# Binding an acidic, aromatic groove: a design run explained

The target is a DUF3841 domain-containing protein from Eubacteriales, and its site poses a mixed chemical problem. Aromatic and greasy target residues (W30, L35, F36, Y40, W63, W109) lie close to a crowd of acids (D33, E106, E107, E123, D124, D126, E129). Beside them runs a C-terminal stretch, P190 to L193, whose backbone can pair with a binder strand. A binder must therefore cover nonpolar surface, answer negative charge and satisfy exposed backbone, all at once.

The structures here, and every gain, loss or tie, were computed; nothing was measured.

Target sequence: MRLWTIQDKAAYDDLCEKGVLHCDAALAGWLKDDLFRKSYDWLVGEMKGRVGEPPQGVEYPVWAWYLLLGKNVKPDLRRVEFRNYVGEHYVIEAEIPDEKILLSDEEYWHLVLNDSYFSDAPEDDDEAEELADKWFAGLPAQEQEQVKRESWKKVFDKACCPWTFVQATFWELRKEQIVSVRKFYGKAKPIEL

Starting binder, a 63-residue minibinder: MNPNKDYLWKVRVIVITKEGREKHDIFAVGNLEKVEEFADEIESTLRSHGIEVKVKIYIYPNQ

The two are predicted to dock like this:
């Protein structure tokens, strides 16, 4: 698959020096939050079952884009989704073997990050969603976690998701897999509340 | 989730029309209380102009 990963300067320099990029869990700010750690650990478990065990010393995957607005194209850095970077970054285009990749829906992945239950209710059917939420809330607490984690597997199912923004996870990026590199300087300006 | 900690949030504004639903995303940094106030203000303001709307908030870490 053709993929695009956005990496900071430190990660890019490490790739150039060592010839391989792995996720550095010590530098990943999102791994420090207990809520986010639970969700990323769940994804790691799914990756092990779906694409295989990581290389020795690798705990977390590399993240990349596969589809943007339903198209296999590079990130448009003018779009709001890509305006949260600060400082020197690199868009790395790579060809990764299909069997090494786990695809997931980005929108539904953010529901996993927010510890949400995924009902089967249609998005435009508020009554069905309310009924499903009441059913879930009525489960014993121990069953809620199991039912919720089972519902999260929908992020991997194209039939269950919008499949408009699709991300890819894989254990490592090798320098030989790089097709192109573009440097940019992120000037994030989110609304400060 | 720590309610006093600042996060990056996606504030999703869903405009409900006769033709369907339109999704509009706003990215903002703040704690839970501040983002809830922001979402409530958007909802109240749009409804005061006769717009049928739902506002949802999500923590939105980058990849």
């Amino acid at each position: 698959m053709r993929l695009w990963t956005i990496q900071d300067k430190a990660a890019y320099d490490d790739l150039c020096e060592k010839g391989v990029l792995h996720c550095d869990a010590a530098l990943a700010g999102w791994l420090k939050d207990d809520l986010f750690r639970k969700s990323y650990d769940w994804l790691v478990g799914e990756m092990k079952g779906r694409v295989g065990e990581p290389p020795q010393g690798v705990e977390y995957p590399v993240w990349a884009w596969y589809l943007l607005l339903g198209k296999n194209v590079k990130p448009d850095l003018r779009r709001v989704e890509f305006r949260n970077y600060v400082g020197e970054h690199y868009v790395i285009e790579a060809e990764i073997p299909d069997e090494k990749i786990l695809l997931s829906d980005e929108e539904y992945w953010h529901l996993v990050l927010n510890d949400s239950y995924f009902s089967d209710a249609p998005e435009d059917d508020d009554e069905a969603e309310e009924l499903a939420d009441k059913w879930f809330a009525g489960l014993p607490a121990q069953e809620q976690e199991q039912v919720k984690r089972e519902s999260w597997k929908k992020v991997f199912d194209k039939a269950c998701c919008p499949w408009t923004f699709v991300q890819a996870t894989f254990w490592e990026l090798r320098k030989e897999q790089i097709v192109s590199v573009r440097k940019f300087y992120g000037k994030a300006k989110p609304i400060e509340l | 989730m720590n309610p006093n900690k600042d996060y990056l949030w996606k504030v999703r504004v869903i405009v409900i029309t006769k033709e369907g639903r339109e999704k509009h995303d706003i990215f903002a940094v703040g704690n839970l209380e501040k983002v809830e106030e922001f979402a409530d203000e958007i909802e109240s303001t749009l409804r005061s102009h006769g717009i049928e709307v739902k506002v949802k908030i999500y923590i939105y870490p980058n990849q």

In the starting model, binder strand 2 paired with the backbone of target I191 and L193, binder helix 1 covered L193, and the binder's C-terminal loop reached the aromatic residues. Each step below was made on the incumbent, the best design so far.

## Step 1: L8->M/F27->Y

The binder with L8->M/F27->Y should bind the target about as avidly as the incumbent, so the starting design stayed in place. L8, on strand 1, had touched target N84; M8 touched P190 instead. On strand 2, Y27 kept F27's contact with V80 but lost its backbone pairing with I191. Hydrogen bonds from the C-terminal loop also disappeared, so the contacts do not explain the predicted tie.

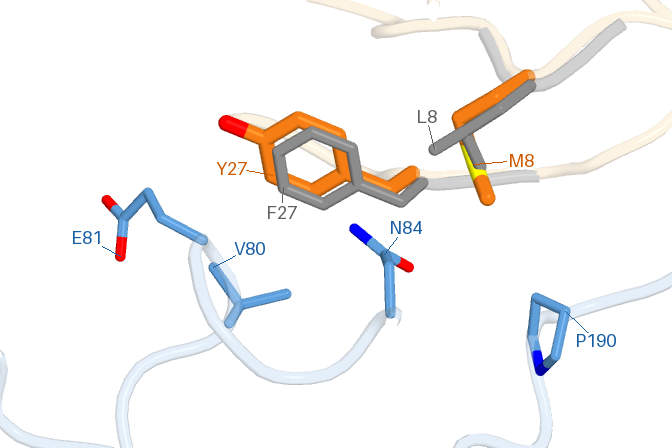
Close-up of L8->M/F27->Y, with the old side chains in gray, the new ones in orange and target residues V80, E81, N84 and P190 in blue. These views use one predicted model apiece and draw its polar contacts as dashes; the text counts only contacts that most of the models share.

## Step 2: Y60->F/P61->H

If Y60->F/P61->H is made, the binder is predicted to bind the target far better, and both mutations were carried forward. These residues sit in the C-terminal loop. F60 kept the contact with target H110 but gave up Y60's hydrogen bond to E106. P61 had rested against F36 and L113; H61 lay against W30, F36 and Y40 and hydrogen-bonded to Y40, while its backbone kept the bond to H110. Histidine, both aromatic and polar, probably suits this patch better than proline, though the two mutations were not separated.

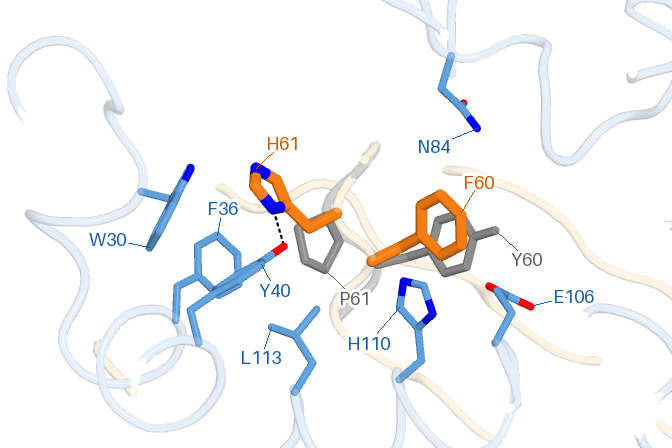
Close-up of Y60->F/P61->H, with target residues W30, F36, Y40, N84, E106, H110 and L113.

## Step 3: K23->R/Y58->V

The binder was altered by K23->R/Y58->V, and its predicted grip on the target was kept about as it was; the incumbent stood. On strand 2, R23 held the same salt bridges to E107 and E123 as K23, as expected when one positive charge replaces another. On strand 3, Y58 had touched L111, whereas the smaller V58 met H110 and N114.

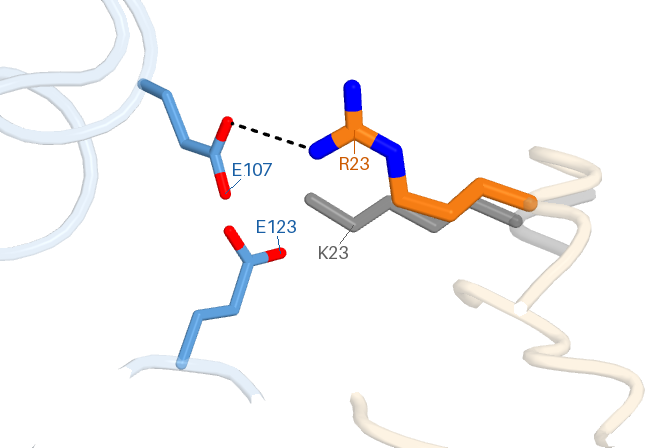
Close-up of K23->R, with target residues E107 and E123.

## Step 4: Y7->Q/V29->L

In silico, Y7->Q/V29->L should lower affinity for the target by a large margin, so the incumbent was retained. Y7, on strand 1, had hydrogen-bonded to D33 and covered F36. Q7 made only marginal contact with either, plausibly because it lacks an aromatic ring. On strand 2, L29 preserved V29's contact with P190 and its backbone pairing with I191 and L193. The contacts therefore point towards position 7, without proving it.

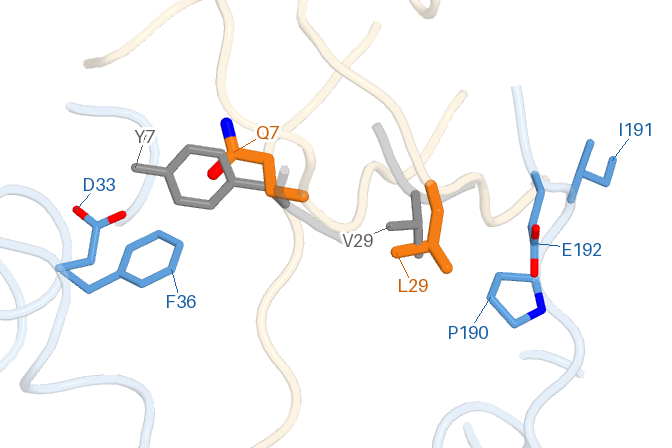
Close-up of Y7->Q/V29->L, with target residues D33, F36, P190, I191 and E192.

## Step 5: M1->K/I59->V

The binder with M1->K/I59->V should bind the target less avidly than the incumbent, which was kept. M1, in the N-terminal loop, had covered target L35; K1 turned to N114, touching it and forming a hydrogen bond. V59, on strand 3, retained I59's contact with F36 and its backbone bond to N114. Losing a nonpolar match at L35 may explain the predicted drop, but the smaller side chain at 59 could also contribute.

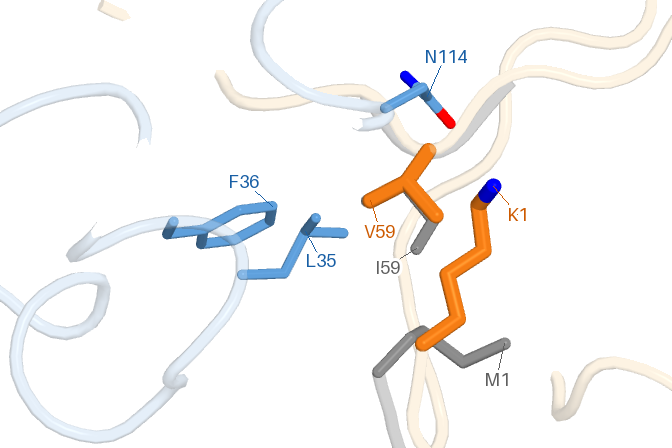
Close-up of M1->K/I59->V, with target residues L35, F36 and N114.

## Step 6: L8->M/Q63->L

If L8->M/Q63->L is made, the binder is predicted to bind the target about equally well, and the incumbent remained. M8 kept L8's contact with P190 but not N84. In the C-terminal loop, Q63 had hydrogen-bonded to Y40 and rested on W63; L63 lost that bond but spread over W30, Y40 and W63. Added nonpolar contact may have offset the lost polar one.

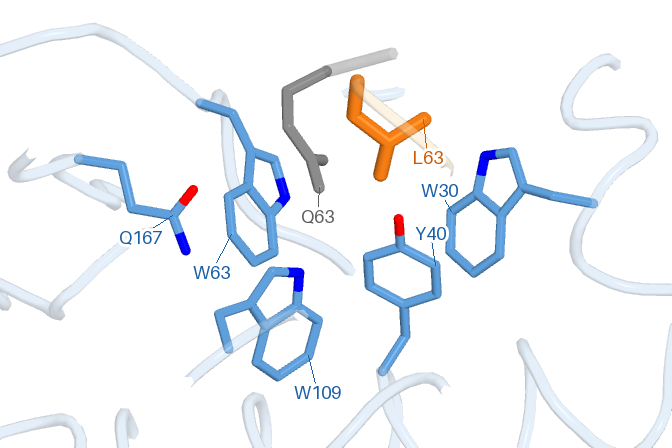
Close-up of Q63->L, with target residues W30, Y40, W63, W109 and Q167.

## Step 7: Y7->V/Q63->T

The binder was altered by Y7->V/Q63->T, and its predicted grip on the target was greatly loosened; the incumbent stayed. V7 held no lasting contact, abandoning both D33 and F36. T63 still touched the target's W63 but lost the hydrogen bond to Y40. Valine has neither tyrosine's ring nor its hydroxyl, a likely part of the problem, though the mutations came together.

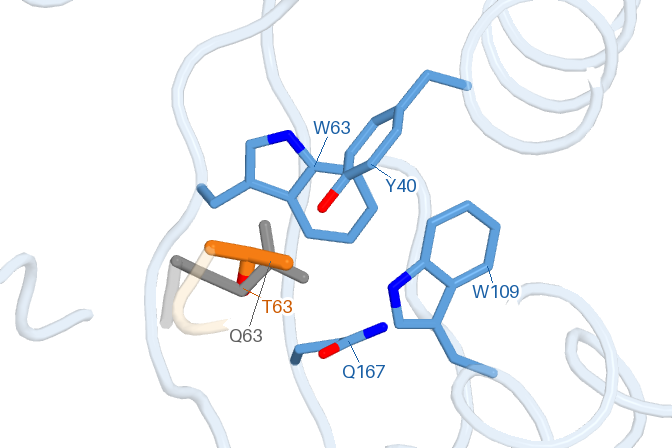
Close-up of Q63->T, with target residues Y40, W63, W109 and Q167.

## Step 8: K34->R/V35->A

In silico, K34->R/V35->A should lower affinity for the target severely, so neither mutation was kept. Both residues lie on helix 1. K34's side chain had hydrogen-bonded to the backbone of L193, and both K34 and V35 had covered that leucine. The variant's placement on the target was too uncertain to read new contacts. Alanine offers less nonpolar surface to L193, which may matter, but the contacts cannot settle the cause.

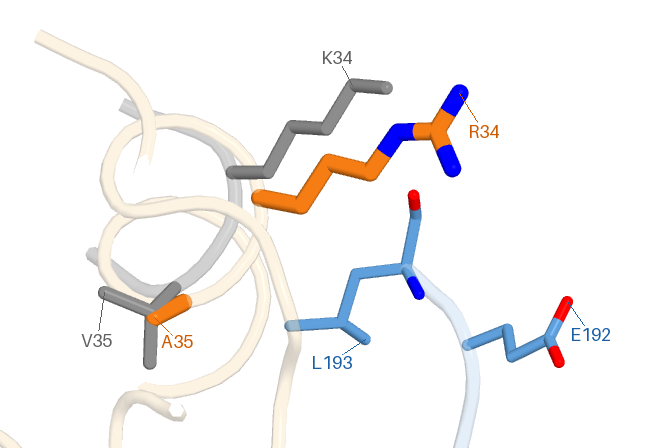
Close-up of K34->R/V35->A laid onto the earlier design's pose, with target residues E192 and L193.

## Step 9: Y7->F/R12->V

The binder with Y7->F/R12->V should bind the target far less avidly than the incumbent, which was retained. Both positions are on strand 1. F7 lost the hydrogen bond to D33 and only grazed F36, even though it kept an aromatic ring. V12 lost R12's salt bridge with E107. The lost polar and charged contacts probably share the blame, in proportions this pair cannot reveal.

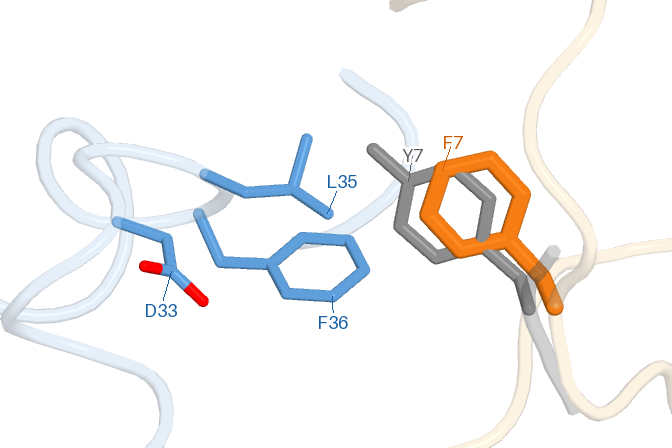
Close-up of Y7->F, with target residues D33, L35 and F36.

## Step 10: R21->E/V29->I

If R21->E/V29->I is made, the binder is predicted to bind the target worse, and the incumbent was kept. R21, on strand 2, had met D124 and formed a salt bridge with D126; E21 held neither. Putting a negative charge beside those acids probably hurt. I29 kept all of V29's contacts, but salt bridges from K23 to E123 and K56 to E129 were also lost.

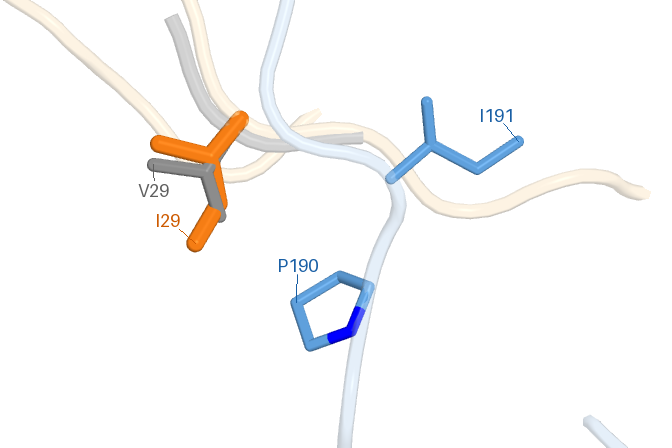
Close-up of V29->I, with target residues P190 and I191.

## Step 11: A28->W/Q63->Y

The binder was altered by A28->W/Q63->Y, and its predicted grip on the target was drastically loosened; the incumbent survived. A28, on strand 2, had sat against I191 and L193, but W28 held no stable contact. Y63 meanwhile gained ground, touching Y40 and W63 and hydrogen-bonding to Y40 and W109. Tryptophan's bulk may not fit at 28: nearby, F27 lost its backbone pairing with I191.

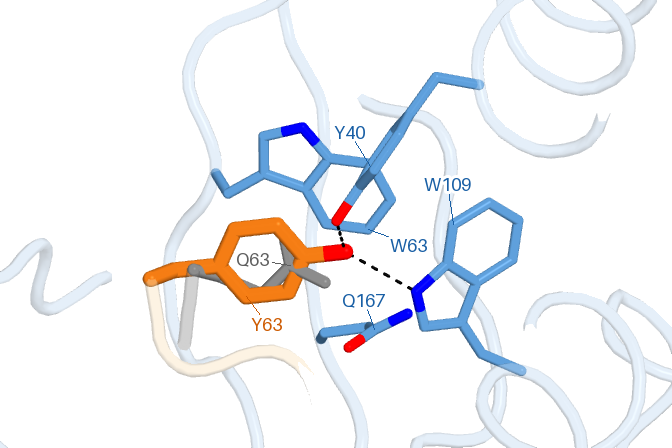
Close-up of Q63->Y, with target residues Y40, W63, W109 and Q167.

## Step 12: Y58->V/Q63->N

In silico, Y58->V/Q63->N should raise affinity for the target, and both mutations joined the incumbent. V58 touched N114 in place of Y58's L111. N63 kept the hydrogen bond to Y40 and lay against both Y40 and W63. Asparagine's shorter amide may suit this spot, but other contacts were lost, including K23's salt bridge with E107, so the gain is not fully explained.

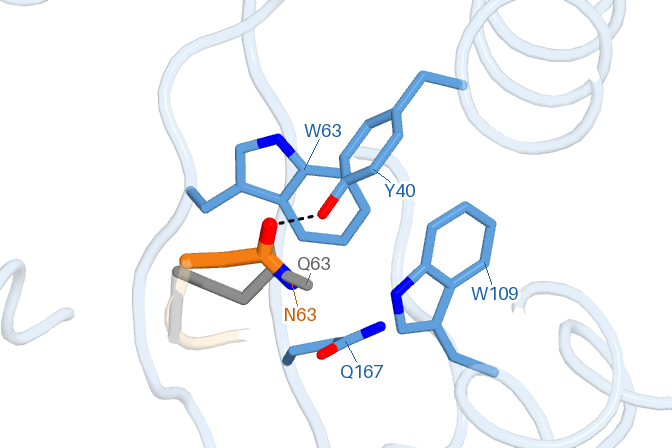
Close-up of Q63->N, with target residues Y40, W63, W109 and Q167.

## Step 13: V29->I/N63->V

The binder with V29->I/N63->V should bind the target less avidly than the incumbent, which stood. I29 again reproduced V29's contacts. V63 still touched Y40 and W63 but lost the hydrogen bond to Y40. That loss may contribute, although leucine at 63 had lost the same bond without a predicted penalty.

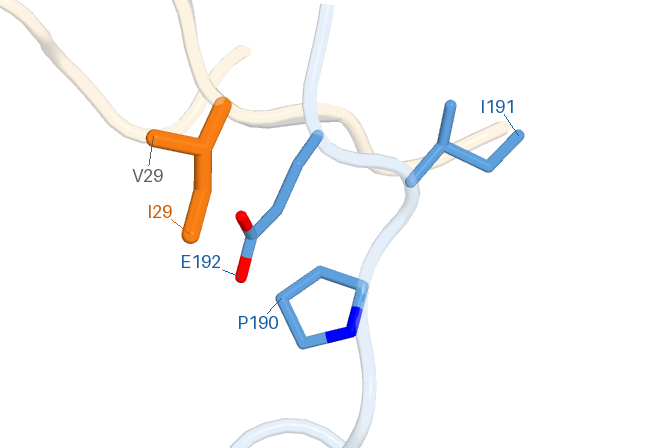
Close-up of V29->I, with target residues P190, I191 and E192.

## Step 14: V29->R/K56->R

If V29->R/K56->R is made, the binder is predicted to bind the target about equally well, so the incumbent was unchanged. R29 kept the backbone pairing with I191 and L193 but exchanged P190 for E192. On strand 3, R56 formed a salt bridge with E129, which K56 had only brushed. Arginine's positive charge near E192 may compensate for the lost contact with P190.

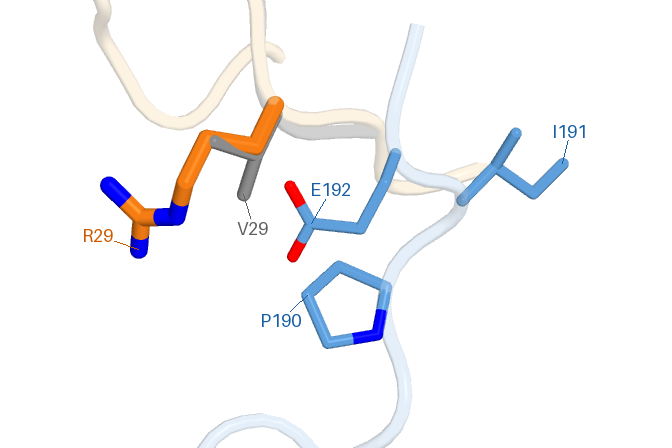
Close-up of V29->R, with target residues P190, I191 and E192.

## Step 15: V29->R/N62->P

The binder was altered by V29->R/N62->P, and its predicted grip on the target was kept about as it was; the incumbent held. R29 made the same exchange of P190 for E192. In the C-terminal loop, P62 kept N62's contact with Y85 and added N84, a small nonpolar gain with no clear predicted benefit.

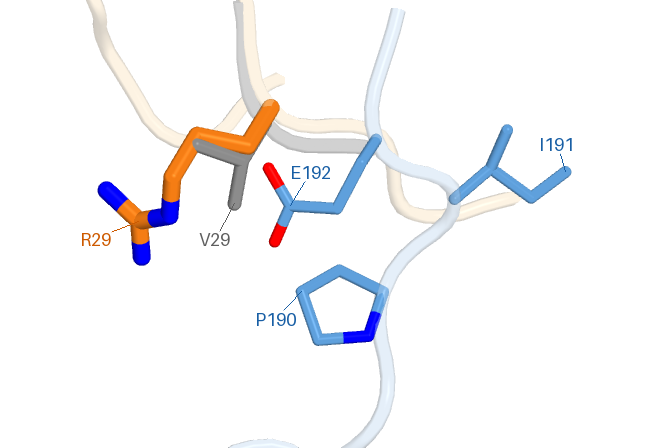
Close-up of V29->R, with target residues P190, I191 and E192.

## The best design

The overall best was the design from step 12, carrying Y58->V, Y60->F, P61->H and Q63->N. It is predicted to bind far better than the starting binder.

Final binder sequence: MNPNKDYLWKVRVIVITKEGREKHDIFAVGNLEKVEEFADEIESTLRSHGIEVKVKIVIFHNN

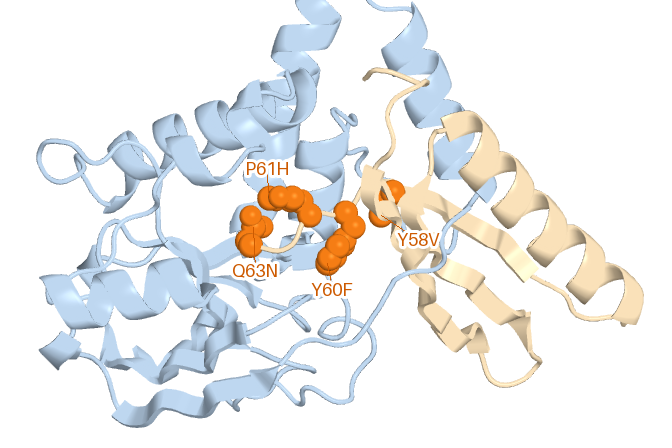
The whole final complex, with the target in pale blue, the binder in pale orange and the side chains that differ from the start as orange spheres.

## What this target wants from a binder

The predictions favor tyrosine at position 7, where it meets both D33 and F36. Glutamine, valine and phenylalanine all coincided with large predicted losses, though each had a partner mutation. They also favor positive charge facing the acids: K23 and R23 seemed interchangeable, while losing the positive charge at 12 or 21 accompanied predicted declines.

Along the C-terminal stretch, strand 2 needs to keep its backbone pairing. Small A28 looks safer than tryptophan, and position 29 tolerated arginine but not clearly isoleucine or leucine, for reasons the contacts leave open. On helix 1, K34 and V35 are best left together over L193.

In the C-terminal loop, the favored set is F60, H61 and N63, matching aromatic surface while bonding to Y40. Position 63 is fairly forgiving, since leucine was also tolerated. At the other end, M1 seems a better partner for L35 than lysine. Above all, avoid negative charge near D124 and D126, and avoid trading away the ring or hydroxyl of Y7.